# Designing a nanobody against a Macrococcus phosphatase domain

The target, a protein phosphatase 2C domain-containing protein from Macrococcus: MITSVLAQGVGIMNEDAVVMNEAANIYGVIDGVTSLKGILIDNITPGKRAADAVKASFEQVDNSITLNNATELANASIQTEMEALNIAINHPKDRFQCCHAVVKLHDNIADYTSSADCVIYTITKDNKVNQIVPDYSKKNESDRVRYWQDKYPGVYESDILPEEMIEAIDNAKSTANIPGGYSVMNGDVNFNQSYNRGQFDITNLSHILMTTDGFFDIERLGFEKFVQKFIHDGLDAMLDYMITKELEDIEKIHYPRVKLHDDKAAVLITF

The starting nanobody: QVQLQESGGGLVQAGGSLRLSCAASGNILGTDFIGWYRQAPGKEREFVAAITSGDRAYYADSVKGRFTISRDNAKNTVYLQMNSLKPEDTAVYYCASLQLGYWGQGTQVTVSS

A model of the two together, with the target as the first chain:
Amino acid sequence: MITSVLAQGVGIMNEDAVVMNEAANIYGVIDGVTSLKGILIDNITPGKRAADAVKASFEQVDNSITLNNATELANASIQTEMEALNIAINHPKDRFQCCHAVVKLHDNIADYTSSADCVIYTITKDNKVNQIVPDYSKKNESDRVRYWQDKYPGVYESDILPEEMIEAIDNAKSTANIPGGYSVMNGDVNFNQSYNRGQFDITNLSHILMTTDGFFDIERLGFEKFVQKFIHDGLDAMLDYMITKELEDIEKIHYPRVKLHDDKAAVLITF
Amino acid sequence: QVQLQESGGGLVQAGGSLRLSCAASGNILGTDFIGWYRQAPGKEREFVAAITSGDRAYYADSVKGRFTISRDNAKNTVYLQMNSLKPEDTAVYYCASLQLGYWGQGTQVTVSS
Repeated sequence: MITSVLAQGVGIMNEDAVVMNEAANIYGVIDGVTSLKGILIDNITPGKRAADAVKASFEQVDNSITLNNATELANASIQTEMEALNIAINHPKDRFQCCHAVVKLHDNIADYTSSADCVIYTITKDNKVNQIVPDYSKKNESDRVRYWQDKYPGVYESDILPEEMIEAIDNAKSTANIPGGYSVMNGDVNFNQSYNRGQFDITNLSHILMTTDGFFDIERLGFEKFVQKFIHDGLDAMLDYMITKELEDIEKIHYPRVKLHDDKAAVLITF
Repeated sequence: QVQLQESGGGLVQAGGSLRLSCAASGNILGTDFIGWYRQAPGKEREFVAAITSGDRAYYADSVKGRFTISRDNAKNTVYLQMNSLKPEDTAVYYCASLQLGYWGQGTQVTVSS
């Protein structure tokens, strides 16, 4: 049984997506990268365009494709979209971008691919939780928010960013898909050498859970208890839990973060 | 620029009821997450209730079963019905548009024992 949840955060549109391809047994989540400039192209954000292109690509393949090839096809679909829209690319940040976590089920094996901050958990029949791809992205976000707010009070509520902060963001984004950098689906062929990939045995698993970073351990329960709560409560109740806890932390003091509510996506496979 | 105006506060005996109103100067109540927060003297501001554009309501544990948030889009107004009031509910109540970051001026609620 496969369930999913998808919810928009405080942004102008939902840049998260879910992949549901029963014919190819490919399932997962996509996290479109939010643009700082708020630019719309035919009334759609770059992040949503990337997420929608990748979703469509994963959902159009049949069972004969390998997941690695499906992932690289999905990345290429972003390049095709940018070319069709005549997007000028002078810096990696100009590209449409998204992150992903997907699995392909076959026999007693799950193949996986992922990028950046989307997460894959497995849960055994005896209720043990394992992180297939560890995720520190939300803690790193909290550390960055704390650093910049300390240095420039009120910066996240300002329309104007300090030059030092702009330079730091540009330098970080220049490392997309290069050694020592981060992996992101952005249409660049360099992605094909940078994404996470592998496989795991599903014989002893009760569940696979994939989430975007809109689901995070806001109460610091520990990832085992946090994931077990997903399994016990179900996706809809976990969505309500996250939103309520975020509303209770409106000043973002308990868990420093950029947005009050980020877009949220999860896929839960129950064996 | 949008302005939010709270009304309906006042003095009430414990066990009583009040209904707060939040009127908006623009058509923002169809946006996501309109909410009520409260602040008692010497305490941090705390979440009370919120309602989405799809009429899904969220409540703090301390008010569940006693308070009800609702919306009337025709009047561009969000309501907080507060029943079974306790002295601990004494605070200034603020209406907020969480997506847009706008806050009202607040309305005082005082619950006498």

The target site combines helical residues Asp236, Leu239, Asp240, Ile243, Thr244, Leu247 and Glu248 with loop residues Val10, Ile250, Leu260 and His261. The nanobody meets it with framework residues and its binding loops, the CDRs, all numbered sequentially rather than by an antibody scheme.

All structures and binding effects here are computed, not measured. Every mutation is in the nanobody, and each mutant is built from and compared with the reference, the best design so far.

## 1. Position 33

What happens when Phe33 in CDR1 changes to Glu?

Prediction: The mutant is a better predicted binder and becomes the reference. Phe33 rests against the target's Ile243 and His261, whereas Glu33 hydrogen-bonds to His261. A polar partner seems to suit this histidine, even though the nanobody's Gln99 loses its hydrogen bond to the target's Val10 backbone.

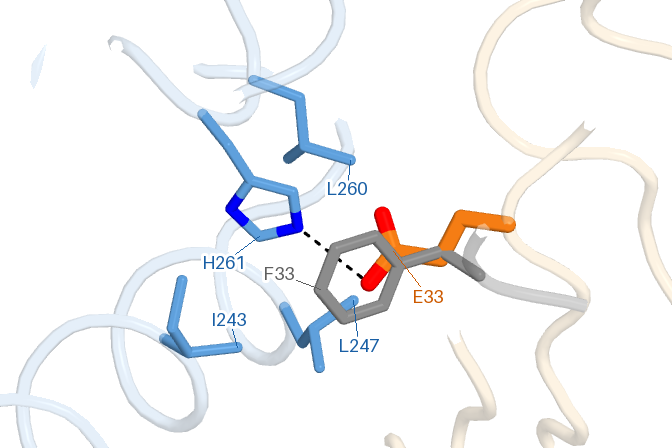
Phe33 to Glu near target Ile243, Leu247, Leu260 and His261, with the old side chain gray, the new one orange and target residues blue. The close-ups each come from a single predicted structure, whose polar contacts are dashed; the text counts only contacts that most of the models share.

## 2. Positions 31 and 99

What follows from Thr31 to Ser in CDR1 plus Gln99 to Asn in CDR3?

Prediction: Predicted binding is stronger, and both mutations carry forward. Neither residue at 31 touches the target consistently, and the shorter Asn99 lies against the target's Val10 as Gln did. These contacts neither explain the gain nor show which mutation provides it.

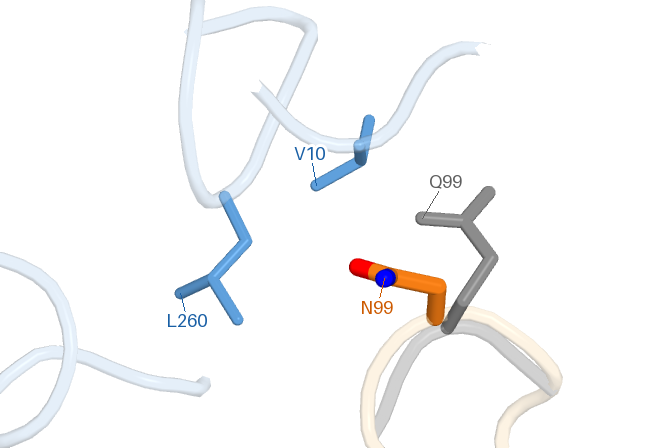
Gln99 to Asn, with target Val10 and Leu260.

## 3. Position 100

How does Leu100 to Tyr in CDR3 fare?

Prediction: The mutant is predicted to bind more weakly and is dropped. Neither side chain makes a lasting target contact, so the cause is unclear; the larger ring might disturb the loop.

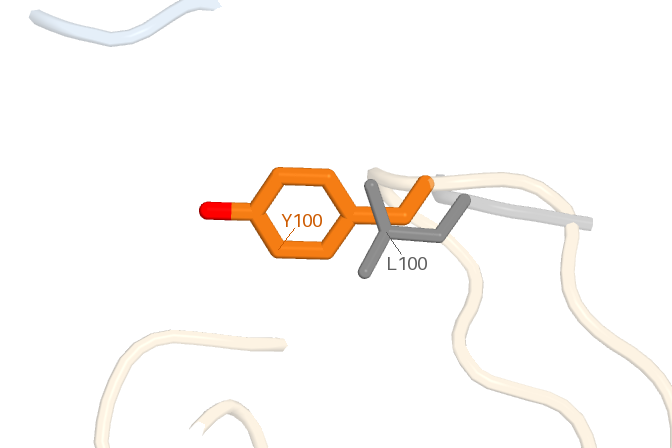
Leu100 to Tyr, with no target residue close enough to draw.

## 4. Positions 33 and 58

What if Glu33 to Ile is paired with Tyr58 to Phe in CDR2?

Prediction: Predicted binding is much weaker, so the reference stays. Ile33 cannot hydrogen-bond and only grazes the target's His261. Phe58 keeps tyrosine's contacts with target Asp240, Ile243 and Leu247 but lacks its hydroxyl. Either loss could matter.

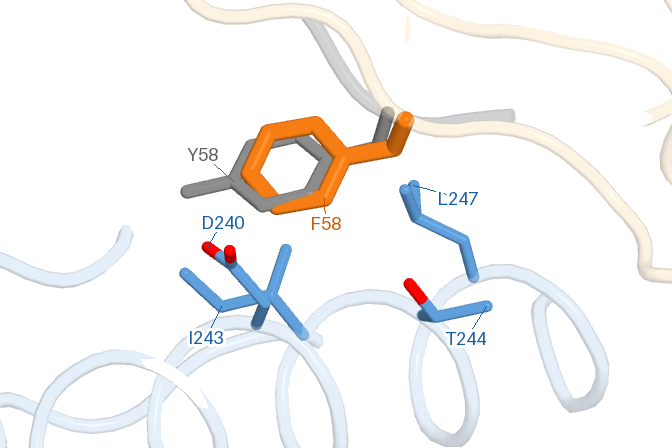
Tyr58 to Phe, with target Asp240, Ile243, Thr244 and Leu247.

## 5. Positions 50 and 99

What is the effect of Ala50 to Tyr in CDR2 with Asn99 to Gln?

Prediction: This is a far poorer predicted binder and is discarded. In the reference, Ala50 touches the target's Leu247 and Asn99 its Val10; the mutant has no reliable modelled placement. Since earlier designs accommodate Gln99, crowding by Tyr50 is the likelier cause, though it is not tested alone.

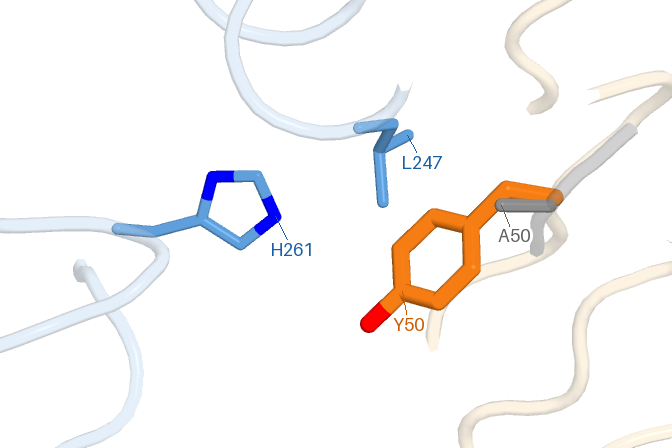
Ala50 to Tyr, with target Leu247 and His261.

## 6. Position 58

What does Tyr58 to Gly do?

Prediction: The mutant is predicted to bind far more weakly and is not kept. Tyrosine spans the target's Asp240, Ile243 and Leu247, while glycine merely brushes Thr244. Removing the ring probably leaves this stretch of helix uncovered.

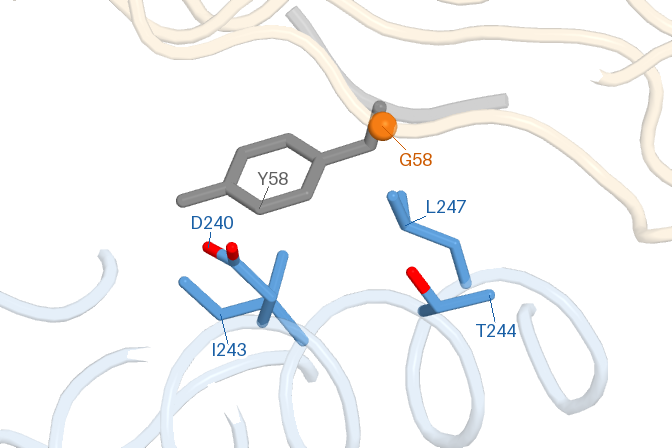
Tyr58 to Gly, with target Asp240, Ile243, Thr244 and Leu247.

## 7. Position 56

How does the design respond to Arg56 to Ile in CDR2?

Prediction: Predicted binding is weaker, and Arg stays. Its salt bridge with the target's Asp240 disappears, and uncharged Ile56 finds no stable contact to replace it.

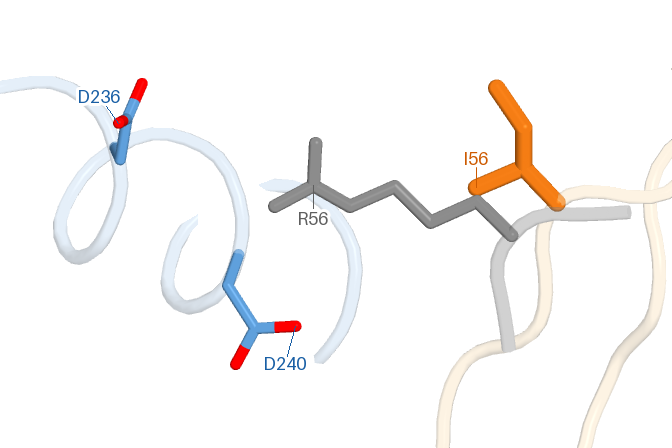
Arg56 to Ile, with target Asp236 and Asp240.

## 8. Position 56

How does the design respond to Arg56 to Lys?

Prediction: Predicted binding is about the same, and the reference keeps Arg. Lysine preserves the salt bridge with the target's Asp240. Alongside the Ile result, this suggests that positive charge matters more here than arginine's particular shape.

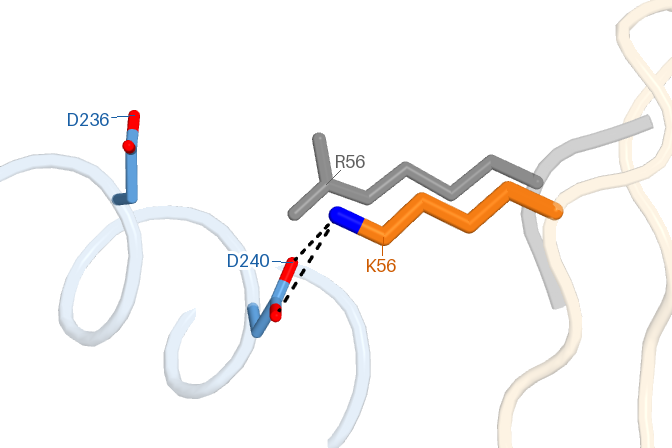
Arg56 to Lys, with target Asp236 and Asp240.

## 9. Positions 50 and 58

What happens with Ala50 to Thr and Tyr58 to Phe together?

Prediction: The pair gives a much poorer predicted binder and is set aside. Thr50 still touches the target's Leu247, and Phe58 retains the same three partners as tyrosine, so the contacts do not explain the drop. Added bulk at 50 and the missing hydroxyl at 58 are both candidates.

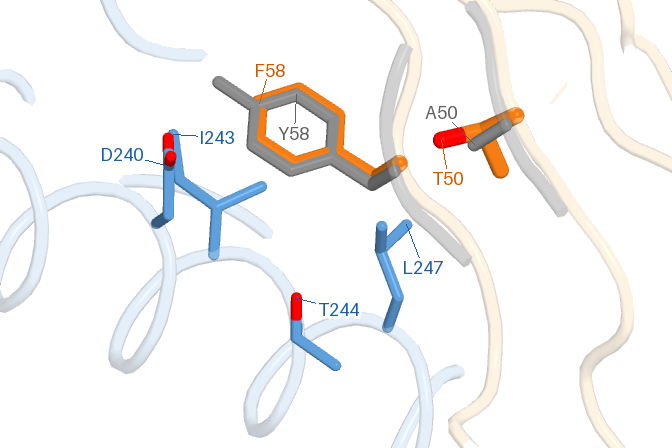
Tyr58 to Phe and Ala50 to Thr, with target Asp240, Ile243, Thr244 and Leu247.

## 10. Positions 52 and 101

What comes of Thr52 to Asp in CDR2 plus Gly101 to Asn in CDR3?

Prediction: The mutant is predicted to bind more tightly and becomes the reference. Neither position holds a target contact before or after. An indirect effect on loop shape or charge is possible, but neither mutation can be credited alone.

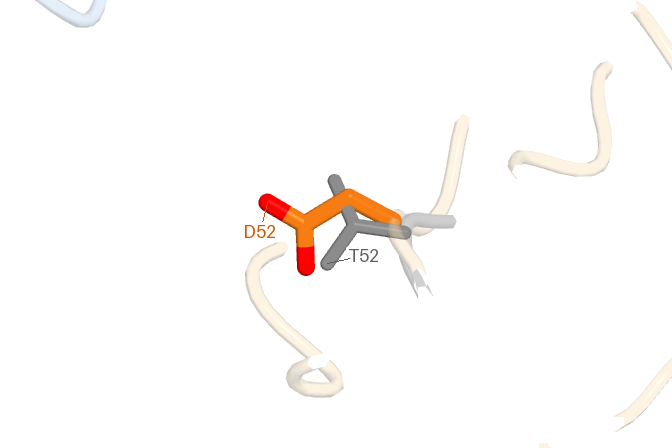
Thr52 to Asp, with no target residue close enough to draw.

## 11. Positions 33 and 50

How does Glu33 to Trp fare alongside Ala50 to Gly?

Prediction: Predicted binding is far weaker, and neither mutation is kept. Trp33 reaches the target's Val10, Ile243 and His261 but gives up the hydrogen bond, while Gly50 loses contact with Leu247. The broader reach of tryptophan apparently fails to make up for these losses.

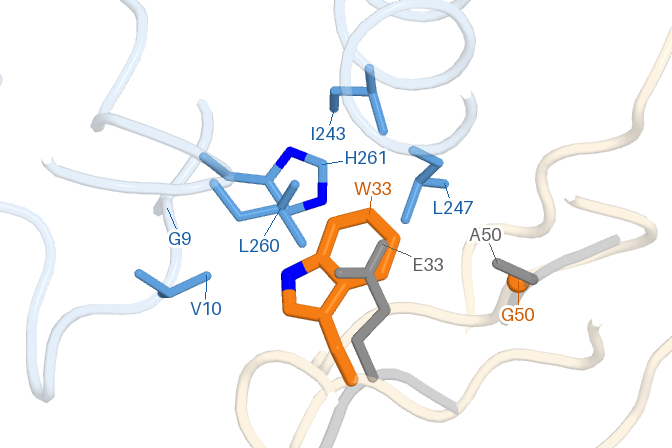
Glu33 to Trp and Ala50 to Gly, with target residues including Val10, Ile243, Leu247 and His261.

## 12. Position 58

What is the effect of Tyr58 to Lys?

Prediction: The mutant is a much poorer predicted binder, so Tyr stays. Lys58 still touches the target's Asp240, Ile243 and Leu247 and even adds a salt bridge to Asp240. A thin, flexible chain probably covers the hydrophobic pair less well than a ring, and the nanobody's Arg56 already supplies a charge partner.

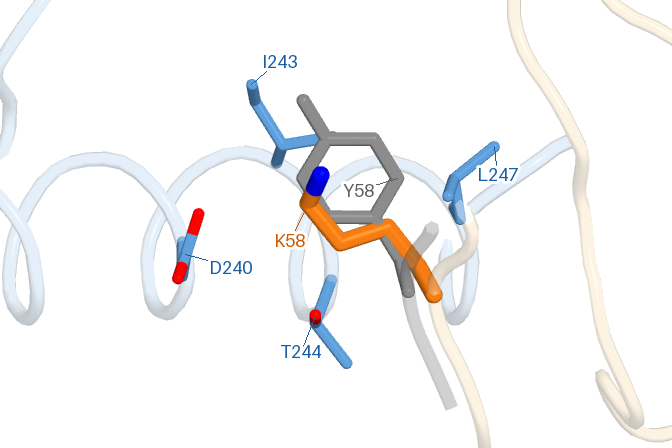
Tyr58 to Lys, with target Asp240, Ile243, Thr244 and Leu247.

## 13. Positions 33 and 98

What if Glu33 to Asn is combined with Leu98 to Lys in CDR3?

Prediction: The mutant is predicted to bind much more weakly and is dropped. Its position on the target is too uncertain to assign contacts. Asn may be too short to reach the target's His261, and Lys puts a charge where leucine nestles against target Ile250 and Leu260. The two effects cannot be separated.

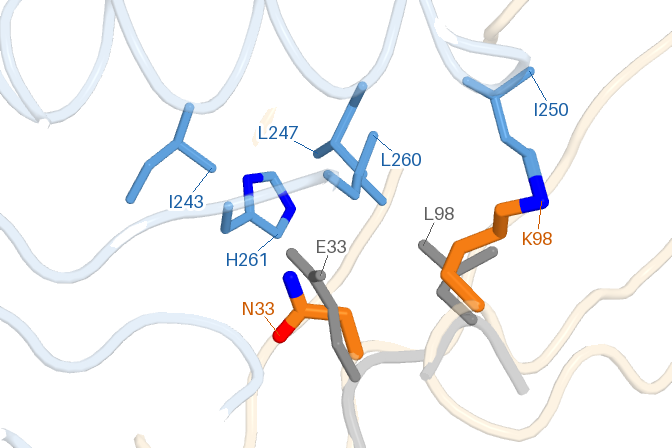
Leu98 to Lys and Glu33 to Asn, with target Ile243, Leu247, Ile250, Leu260 and His261.

## 14. Positions 50 and 99

What follows from Ala50 to Val with Asn99 to Arg?

Prediction: Predicted binding is weaker, leaving the reference in place. Position 50 still meets the target's Leu247, and 99 its Val10. Both side chains grow without gaining partners, but the contacts reveal no clear cause.

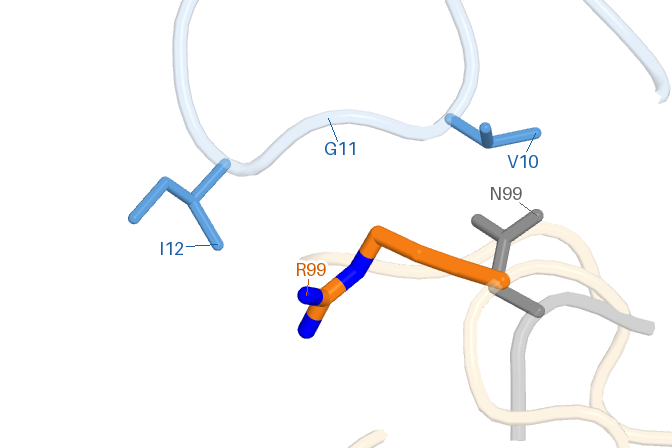
Asn99 to Arg, with target Val10, Gly11 and Ile12.

## 15. Positions 33 and 58

What does Glu33 to Gln do together with Tyr58 to Phe?

Prediction: This is a poorer predicted binder and is not adopted. Gln33 keeps the hydrogen bond to the target's His261, Phe58 keeps tyrosine's contacts, and the nanobody's Arg56 newly touches target Leu239. The lost charge or hydroxyl may be responsible. The drop is smaller than with Ile33 and Phe58, which hints that the hydrogen bond helps, although the references differ.

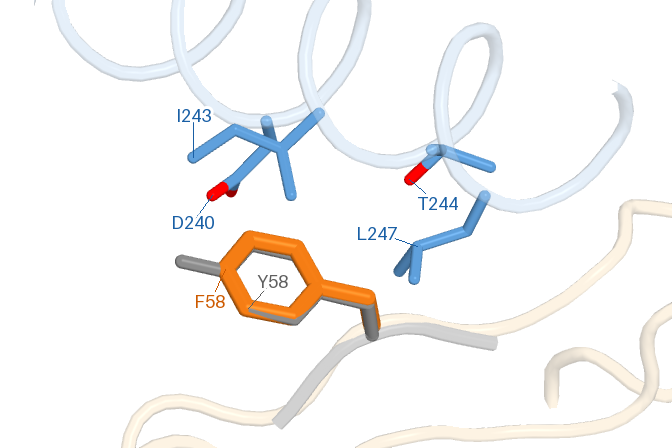
Tyr58 to Phe, with target Asp240, Ile243, Thr244 and Leu247.

## 16. Position 50

What happens with Ala50 to Val alone?

Prediction: The mutant is predicted to bind more weakly, and Ala stays. Both residues touch the target's Leu247, so valine's branched side chain may fit the space less well. This mutation could account for the decline in mutant 14, leaving the role of Arg99 unresolved.

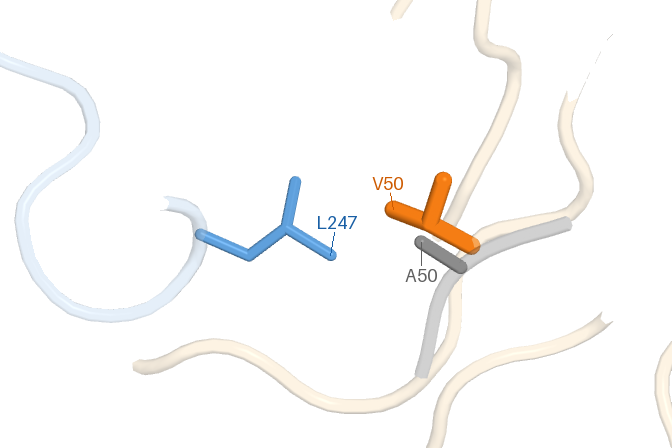
Ala50 to Val, with target Leu247.

## The best design

Mutant 10 is the best overall: QVQLQESGGGLVQAGGSLRLSCAASGNILGSDEIGWYRQAPGKEREFVAAIDSGDRAYYADSVKGRFTISRDNAKNTVYLQMNSLKPEDTAVYYCASLNLNYWGQGTQVTVSS

It carries Thr31 to Ser, Phe33 to Glu, Thr52 to Asp, Gln99 to Asn and Gly101 to Asn. Its predicted binding is much stronger than that of the starting nanobody, and its interface is modelled with confidence.

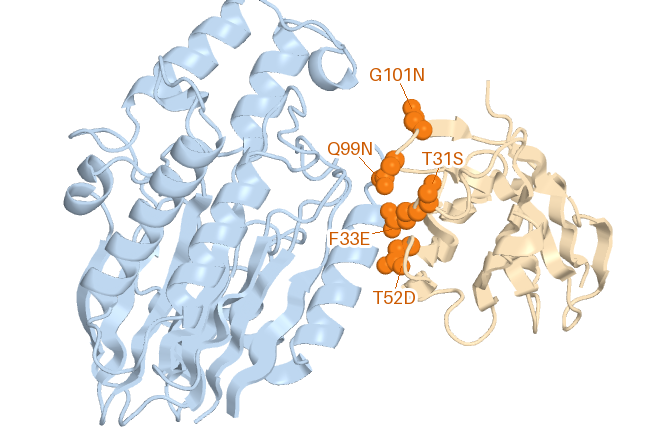
The final complex, with the target pale blue, the nanobody pale orange and side chains that differ from the start as orange spheres.

## What this target wants

Along the target's helix, the predictions favor tyrosine at nanobody position 58, covering Asp240, Ile243 and Leu247. Gly and Lys are poor substitutes, and every Phe58 mutant also declines, though always with a second mutation. Position 56 calls for Arg or Lys opposite Asp240. At 50, alanine appears to be the right size for Leu247: Val loses ground alone, as do Gly, Thr and Tyr in pairs.

Toward the target's loops, the predictions favor Glu33 as a hydrogen-bond partner for His261. The best design also keeps hydrophobic Leu98 against Ile250 and Leu260, and Asn99 against Val10, though neither is tested alone. In the unmutated framework, Tyr37 hydrogen-bonds to the target's Leu247 backbone and touches Ile250, while Phe47 lies against Leu247 and Glu248.

The predictions argue against hydrophobic residues at 33, added bulk at 50, losing the charge at 56 or the ring at 58, and Tyr at 100. Extra contacts alone do not ensure stronger predicted binding, and positions without target contacts can still affect it.